Minibinder design against UPF0311 protein CITRIK5_60430

The starting design was a 78-residue helical minibinder, modelled with its second and fourth helices against UPF0311 protein CITRIK5_60430 from Micrococcaceae. All structures here were computed, and every statement about binding came from them, with nothing measured.

Target sequence (possibly one domain): MSQISTPASAAPASVSISGHPDGATGPTPPRLEFLATVAVDVAEPVEVGRTHRGLRRVIPITGGTVTGPGLNGRILPGGADFQLIHSDTASDLDARYVIETDDGDRLYVMNAAYRTGSAEDISALARGERVPAERIYFRCAPRFEVAGETWSWLESTVVIGSGRREPSQVIIDLWTVC

Starting binder: SNDKERLYRIYSKMVREGKISISERQFKAAVLSQKKFYRENGLEDKLEEILELSDENPEEAYRRAYDFKKDYLERKGR

In silico complex, binder last:
């Protein structure tokens, strides 16, 4: 399959991107380093309905896997994604679950995310249809609480991710910000 | 050297040769994770077998440690 990168690699070399008042080059962006891919197994949504905050859904999490060069494990059942749909095109996601690492530690995950797209594409996802990932903005910033020493550095590390929704899984690639 | 230090040398070489791309903080965690996995499951003999390769073939040692762990956990229903 083709490279998924859509960034300015094809952009003309015509633009300063800094926004500095004097036109100086902007700061160096932080480096991203791959942490793991999380495949979150999900069950049928529990529809709460419209609340004063928006349309509320709760998506049970039944399991999953975590695969990376260092961080590997499984997702324990019992978590959920607490979704708030506030328009045809936009949702806030708040997934809570526990990862058990291969070495037996447990990480409590609090993964806040935004998912946006056209109303047509978002509706297709809601029906369980596949939508090309590049048509959906799905980005997250999980936080961790960690029991044990090996992974405790995640508690003070900025992590970001890019996700896609499959019919029965949510796949999220995670990077640390260095 | 001890198991932690030998694993650390494996990961360091893999990073230097561009075979894996992880931060120093991440590979320190990876080393401790592998060591803890083998110790907690009573697999010290298997780890030593893998580490004996590491002086001459660290890439194979890395791959074996990773693959054996995944296969072991899969057989255990994890």
């Amino acid at each position: 399959m083709s490279q998924i990168s859509t960034p300015a690699s094809a952009a003309p070399a015509s633009v300063s991107i800094s926004g500095h008042p004097d036109g100086a080059t902007g700061p160096t962006p932080p480096r991203l380093e791959f942490l793991a891919t999380v495949a979150v197994d999900v069950a049928e949504p529990v529809e709460v309905g419209r609340t004063h905050r928006g349309l509320r859904r709760v998506i049970p999490i039944t399991g999953g896997t975590v695969t990376g060069p260092g961080l590997n494990g499984r997702i324990l059942p019992g978590g959920a994604d607490f979704q708030l749909i506030h328009s045809d095109t936009a949702s806030d996601l708040d997934a809570r679950y526990v990862i058990e690492t291969d070495d037996g530690d447990r990480l409590y995950v609090m993964n806040a995310a935004y998912r946006t797209g056209s109303a047509e594409d978002i509706s297709a996802l809601a029906r369980g249809e596949r939508v090309p990932a590049e048509r959906i903005y799905f980005r997250c910033a999980p936080r961790f609480e960690v029991a044990g020493e090996t992974w405790s550095w995640l508690e003070s590390t900025v992590v970001i991710g890019s996700g896609r929704r499959e019919p029965s899984q949510v796949i999220i690639d995670l990077w640390t910000v260095c | 050297s001890n198991d932690k230090e030998r694993l650390y040398r494996i990961y360091s070489k893999m990073v230097r040769e561009g075979k894996i791309s992880i931060s120093e903080r991440q590979f320190k965690a990876a080393v401790l994770s592998q060591k803890k996995f083998y110790r907690e499951n009573g697999l010290e003999d298997k780890l030593e077998e893998i580490l004996e390769l590491s002086d001459e073939n660290p890439e194979e040692a890395y791959r074996r440690a990773y693959d054996f762990k995944k296969d072991y956990l899969e057989r255990k229903g994890r």

In helix 2, binder Arg25, Gln26 and Ala29 gathered around target Trp153, while Ser33 and Lys36 met target Asp103. In helix 4, Lys69 and Lys70 formed salt bridges with target Asp102. Binder Ile22, in a loop, rested on target Pro69.

Round 1. The predicted outcome of Arg25Val, Lys36Ser, Phe37Ile and Tyr62Pro was a large loss of binding, with no reliable pose. The swaps removed side chains that had hydrogen-bonded to target Thr157 and paired with Asp105, and put a proline into helix 4. Any of these could have mattered.

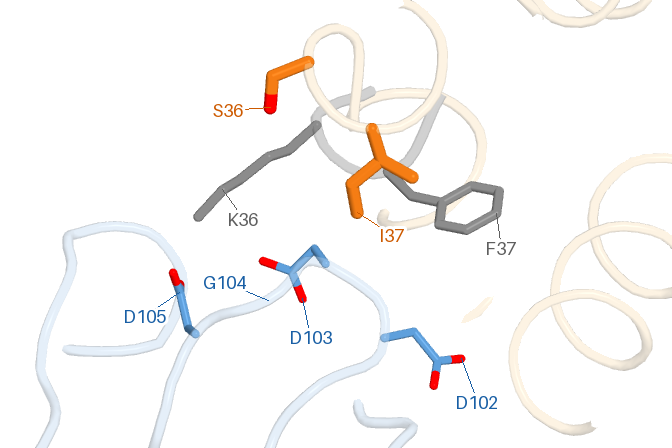
Lys36Ser and Phe37Ile laid onto the earlier pose near target Asp102, Asp103 and Asp105, with old side chains gray, new ones orange and target residues blue. Dashes in these pictures mark polar contacts in a single prediction; some don't hold up in repeat predictions, and the text doesn't count them.

Round 2. Computationally, the binder carrying Ser12Met bound comparably to the running best. Neither side chain made lasting contact with the target from this helix 1 position, and the swap was not kept.

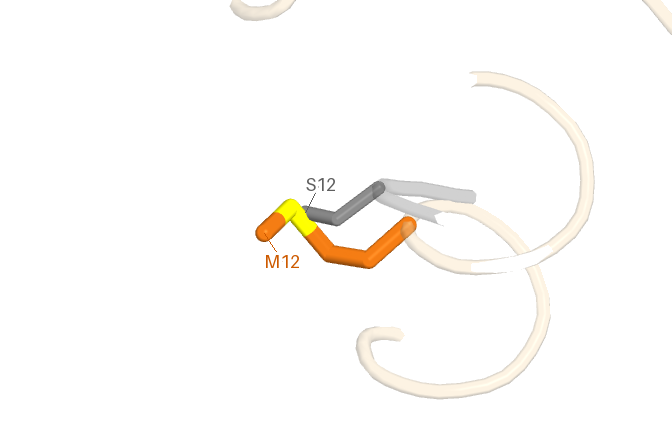
Ser12Met, with no target residue close enough to draw.

Round 3. As for Lys36Arg, the binder was predicted to bind worse, and it could not be placed confidently. Lysine had bonded to the backbone of target Asp103 and paired with Asp105. Arginine kept the charge, so its broader tip may have fitted this acidic loop less well.

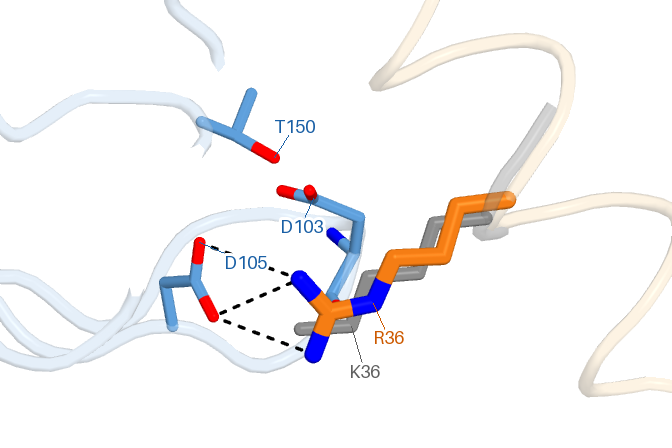
Lys36Arg near target Asp103, Asp105 and Thr150.

Round 4. Model output for Ala29Ser showed improved binding. Alanine had lain against target Thr150, Trp151 and Trp153. Serine, still small, added hydrogen bonds to Trp153 and the Thr150 backbone, which probably explained the gain. This became the running best.

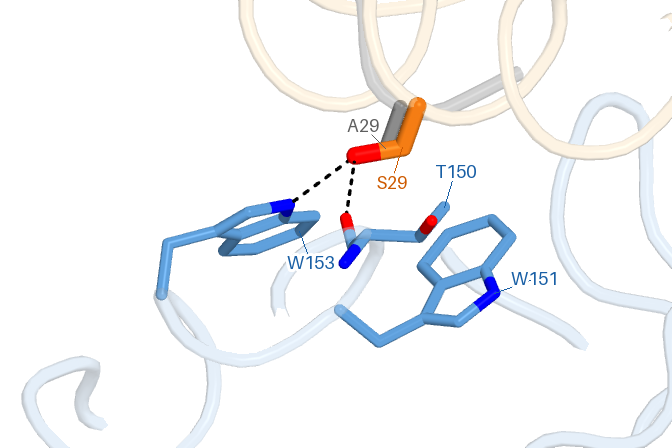
Ala29Ser beside target Thr150, Trp151 and Trp153.

Round 5. The outcome of Lys4Arg was a large predicted loss of binding. Neither residue touched the target steadily from helix 1. A hydrogen bond from binder Tyr66 to target Asn72 disappeared, but local contacts did not explain the drop.

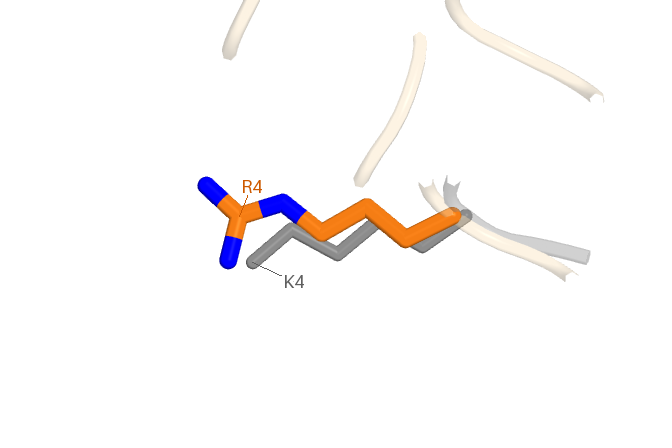
Lys4Arg, with no target residue within drawing range.

Round 6. Computationally, the binder carrying Lys4Arg, Met14Arg, Ser29Ala and Lys70Glu bound better than the running best and replaced it. The pose shifted, bringing helix 1 onto the target. Arg4 now lay on target Thr65 and Thr67, bonded to the Gly73 backbone and formed a salt bridge with Asp102. Binder Leu7, Tyr8 and Tyr11 reached target Thr67, Asn72 and Phe34, respectively.

In exchange, position 29 gave up its hydrogen bonds, and binder Ser33 and Lys36 lost contacts with the acidic loop. Positions 14 and 70 had no steady contact before or after. Since Lys4Arg alone had fared badly, the gain seemed to depend on the combination.

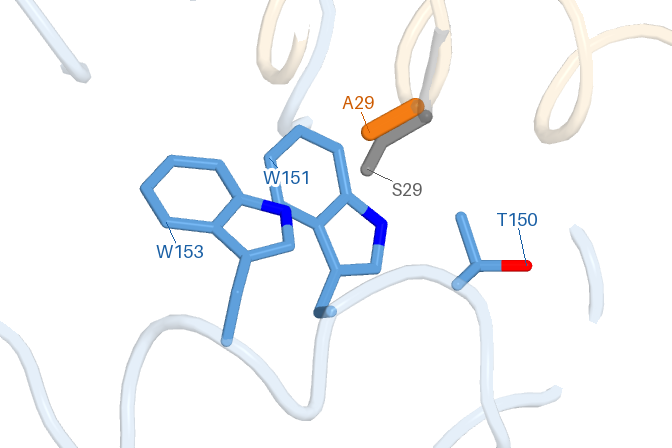
Ser29Ala beside target Thr150, Trp151 and Trp153.

Round 7. As for Ile22Met, the binder ended up binding far worse in the prediction. Both residues touched target Pro69, but the pose moved: binder Arg4 left Thr65, Thr67 and Gly73, and earlier contacts with the acidic loop returned. Branched isoleucine may have braced the newer pose better than flexible methionine.

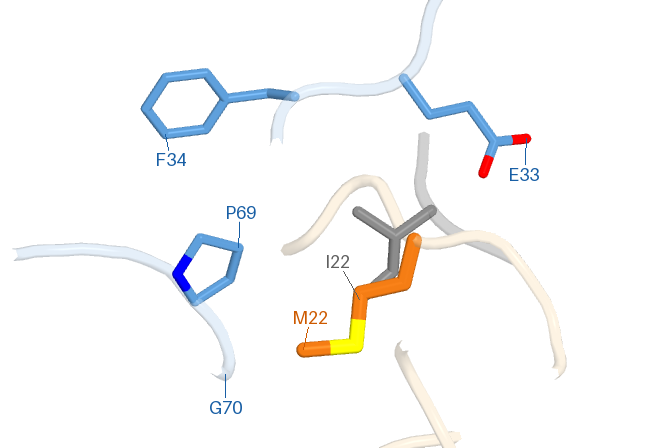
Ile22Met near target Glu33, Phe34, Pro69 and Gly70.

Round 8. Model output for Arg4His, Leu7Glu and Lys36Ile indicated impaired binding. Histidine hydrogen-bonded to target Thr67 and Asp102 but lacked arginine's salt bridge. Glu7 only grazed Thr67, where leucine had packed, and Ile36 stayed against target Asp103 without the former hydrogen bond. A looser helix 1 was a plausible cause, though no swap was isolated.

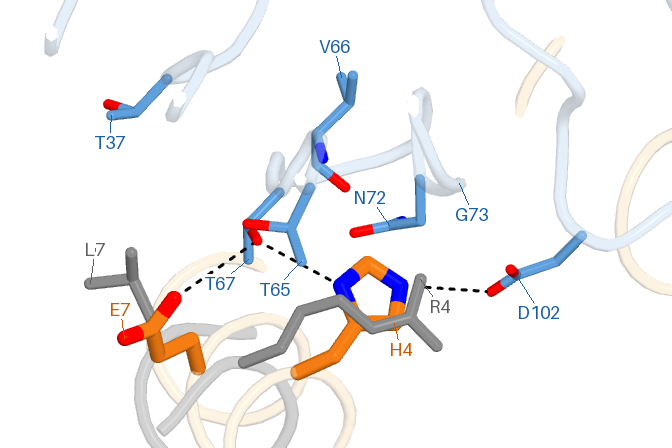
Arg4His and Leu7Glu near target Thr65, Thr67, Gly73 and Asp102.

Round 9. The computed outcome of Tyr11Phe, Arg25Gln and Leu32Tyr was a large loss of binding. Phe11 kept tyrosine's packing but had no hydroxyl to bond with target Thr37. Gln25 stayed on target Trp153 without reaching Thr157, and the bulkier Tyr32 pressed on Thr150, which leucine had only brushed. Either lost hydrogen bond, or the added bulk, might have contributed.

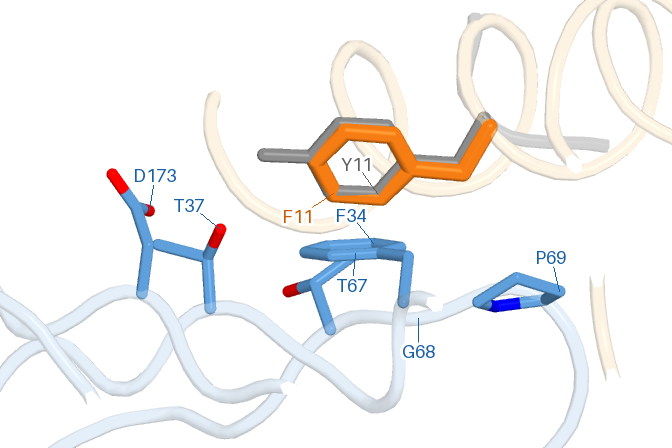
Tyr11Phe among target Phe34, Thr37, Thr67 and Pro69.

Round 10. Computationally, the binder carrying Arg4Met, Tyr11Phe and Tyr62Val bound far worse than the running best and found no dependable pose. Each swap removed a polar group: Arg4 had paired with target Asp102, Tyr11 had bonded to Thr37, and Tyr62 to the Pro69 backbone. Hydrophobic side chains apparently could not replace all three together.

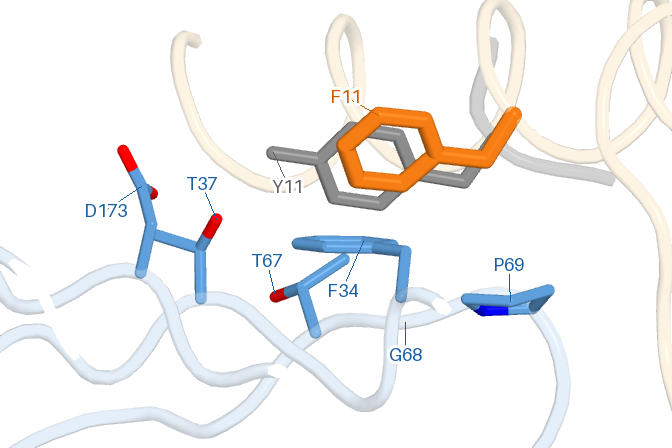
Tyr11Phe near target Thr37, Thr67 and Gly68.

Round 11. As for Ala30Arg, the binder was predicted to bind much worse, and its placement became uncertain. Alanine had sat on helix 2 just within reach of target Pro69, Gly70 and Trp151. That gap probably had no room for a long, charged side chain.

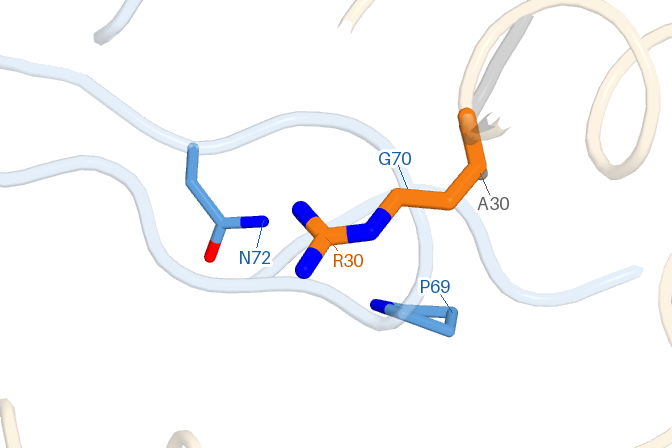
Ala30Arg near target Pro69, Gly70 and Asn72.

Round 12. Model output for Tyr62Arg showed weaker binding. Tyrosine had rested on target Pro69 and bonded to its backbone, whereas arginine held no contact. Binder Tyr66 took over both roles, but binder Ile22 came off Pro69, so the substitute seemed incomplete.

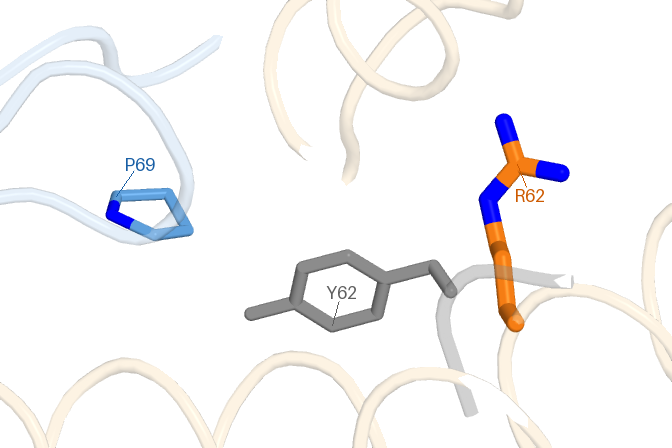
Tyr62Arg beside target Pro69.

Round 13. The predicted outcome of Arg25Phe, Leu32Asn, Lys35Leu and Tyr62Arg was a steep loss of binding, without a trustworthy pose. Tyr62Arg had already been unfavorable alone, and Phe25 could not offer arginine's bond to target Thr157. Binder Leu32 and Lys35 had only skimmed the target, and the share of each swap was unclear.

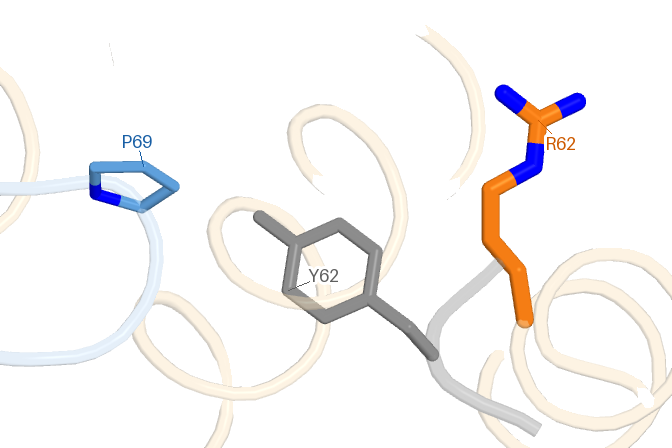
Tyr62Arg laid onto the earlier pose beside target Pro69.

Round 14. Computationally, the binder carrying Ser12Met, Arg25Gln and Phe27Lys bound more favorably than the running best and took its place. With helix 1 now engaged, Met12 reached target Pro69, unlike in round 2. Gln25 stayed on Trp153 but dropped the Thr157 bond, and position 27 remained out of contact. Binder Ser21 gained hydrogen bonds to target Glu33 and the Phe34 backbone, and Arg4 gained one to the Val66 backbone, while binder Ser23 and Lys36 each lost one. No single swap could be credited, but Gln25 was evidently compatible with a gain despite round 9.

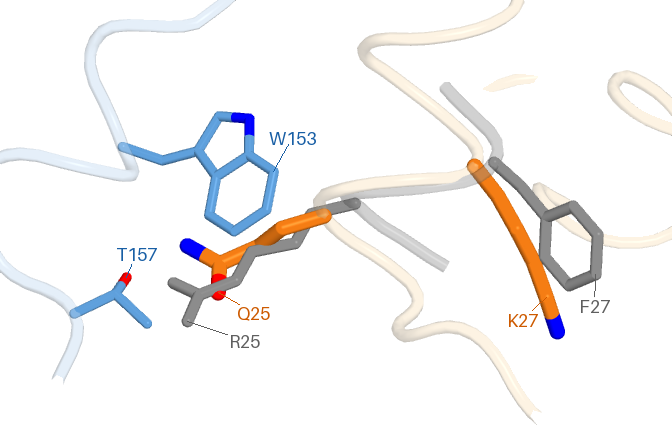
Arg25Gln and Phe27Lys, with target Trp153 and Thr157.

Round 15. As for Ser23Glu, the binder ended up with far worse predicted binding. Serine had lain against target Glu33. Glutamate instead paired with target Arg31 and touched Cys178, and the pose shifted, taking binder Arg4 off Thr65, Val66 and Thr67. Repulsion from Glu33 and attraction to Arg31 may have displaced the binder.

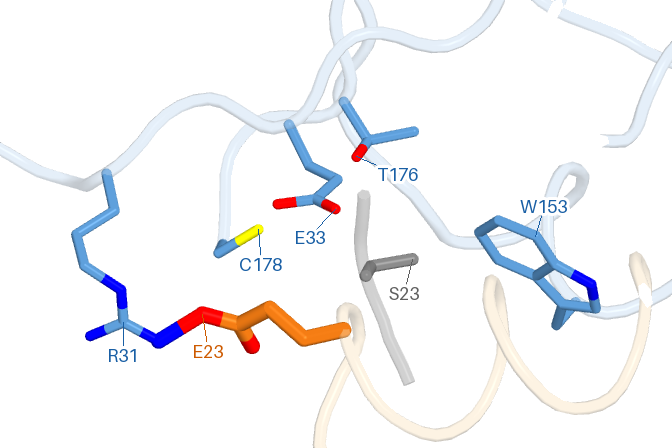
Ser23Glu near target Arg31, Glu33 and Cys178.

Round 16. Model output for Ala29Tyr indicated impaired binding. Tyrosine kept contact with target Thr150 and Trp153 but lost Trp151, which binder Ser33 picked up, and Arg4 lost its bond to the Val66 backbone. The site had accepted alanine and serine, so the ring was probably too large.

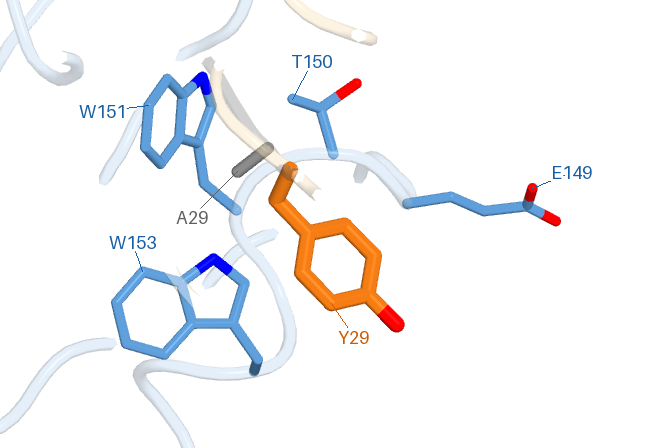
Ala29Tyr near target Thr150, Trp151 and Trp153.

The best design came from round 14. It had a confidently modelled interface and was predicted to bind far better than the start, from which it differed by Lys4Arg, Ser12Met, Met14Arg, Arg25Gln, Phe27Lys and Lys70Glu.

Final binder: SNDRERLYRIYMKRVREGKISISEQQKKAAVLSQKKFYRENGLEDKLEEILELSDENPEEAYRRAYDFKEDYLERKGR

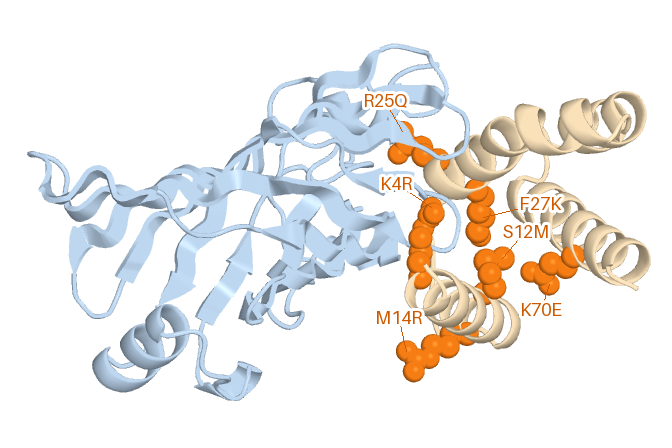
The final complex, with the target pale blue, the binder pale orange and side chains that differ from the start as orange spheres.

The predictions favored a binder with helix 1 lying along target Thr65 to Gly73. In that pose, binder position 4 suited arginine, reaching the target backbone and Asp102, with Leu7 on Thr67 and Tyr11 bonded to Thr37, although these were changed only in combinations. Target Pro69 was best covered by hydrophobic side chains at binder positions 12, 15 and 22, with isoleucine preferred to methionine at 22, and by Tyr62 bonding to its backbone. Binder Ser21 and Gln26 supplied hydrogen bonds around target Glu33 and Phe34, while Gln25 and a small residue at 29 fitted against Trp153. The predictions disfavored bulk at binder positions 29 and 30, glutamate at 23, arginine at 62 and, in the starting pose, arginine at 36.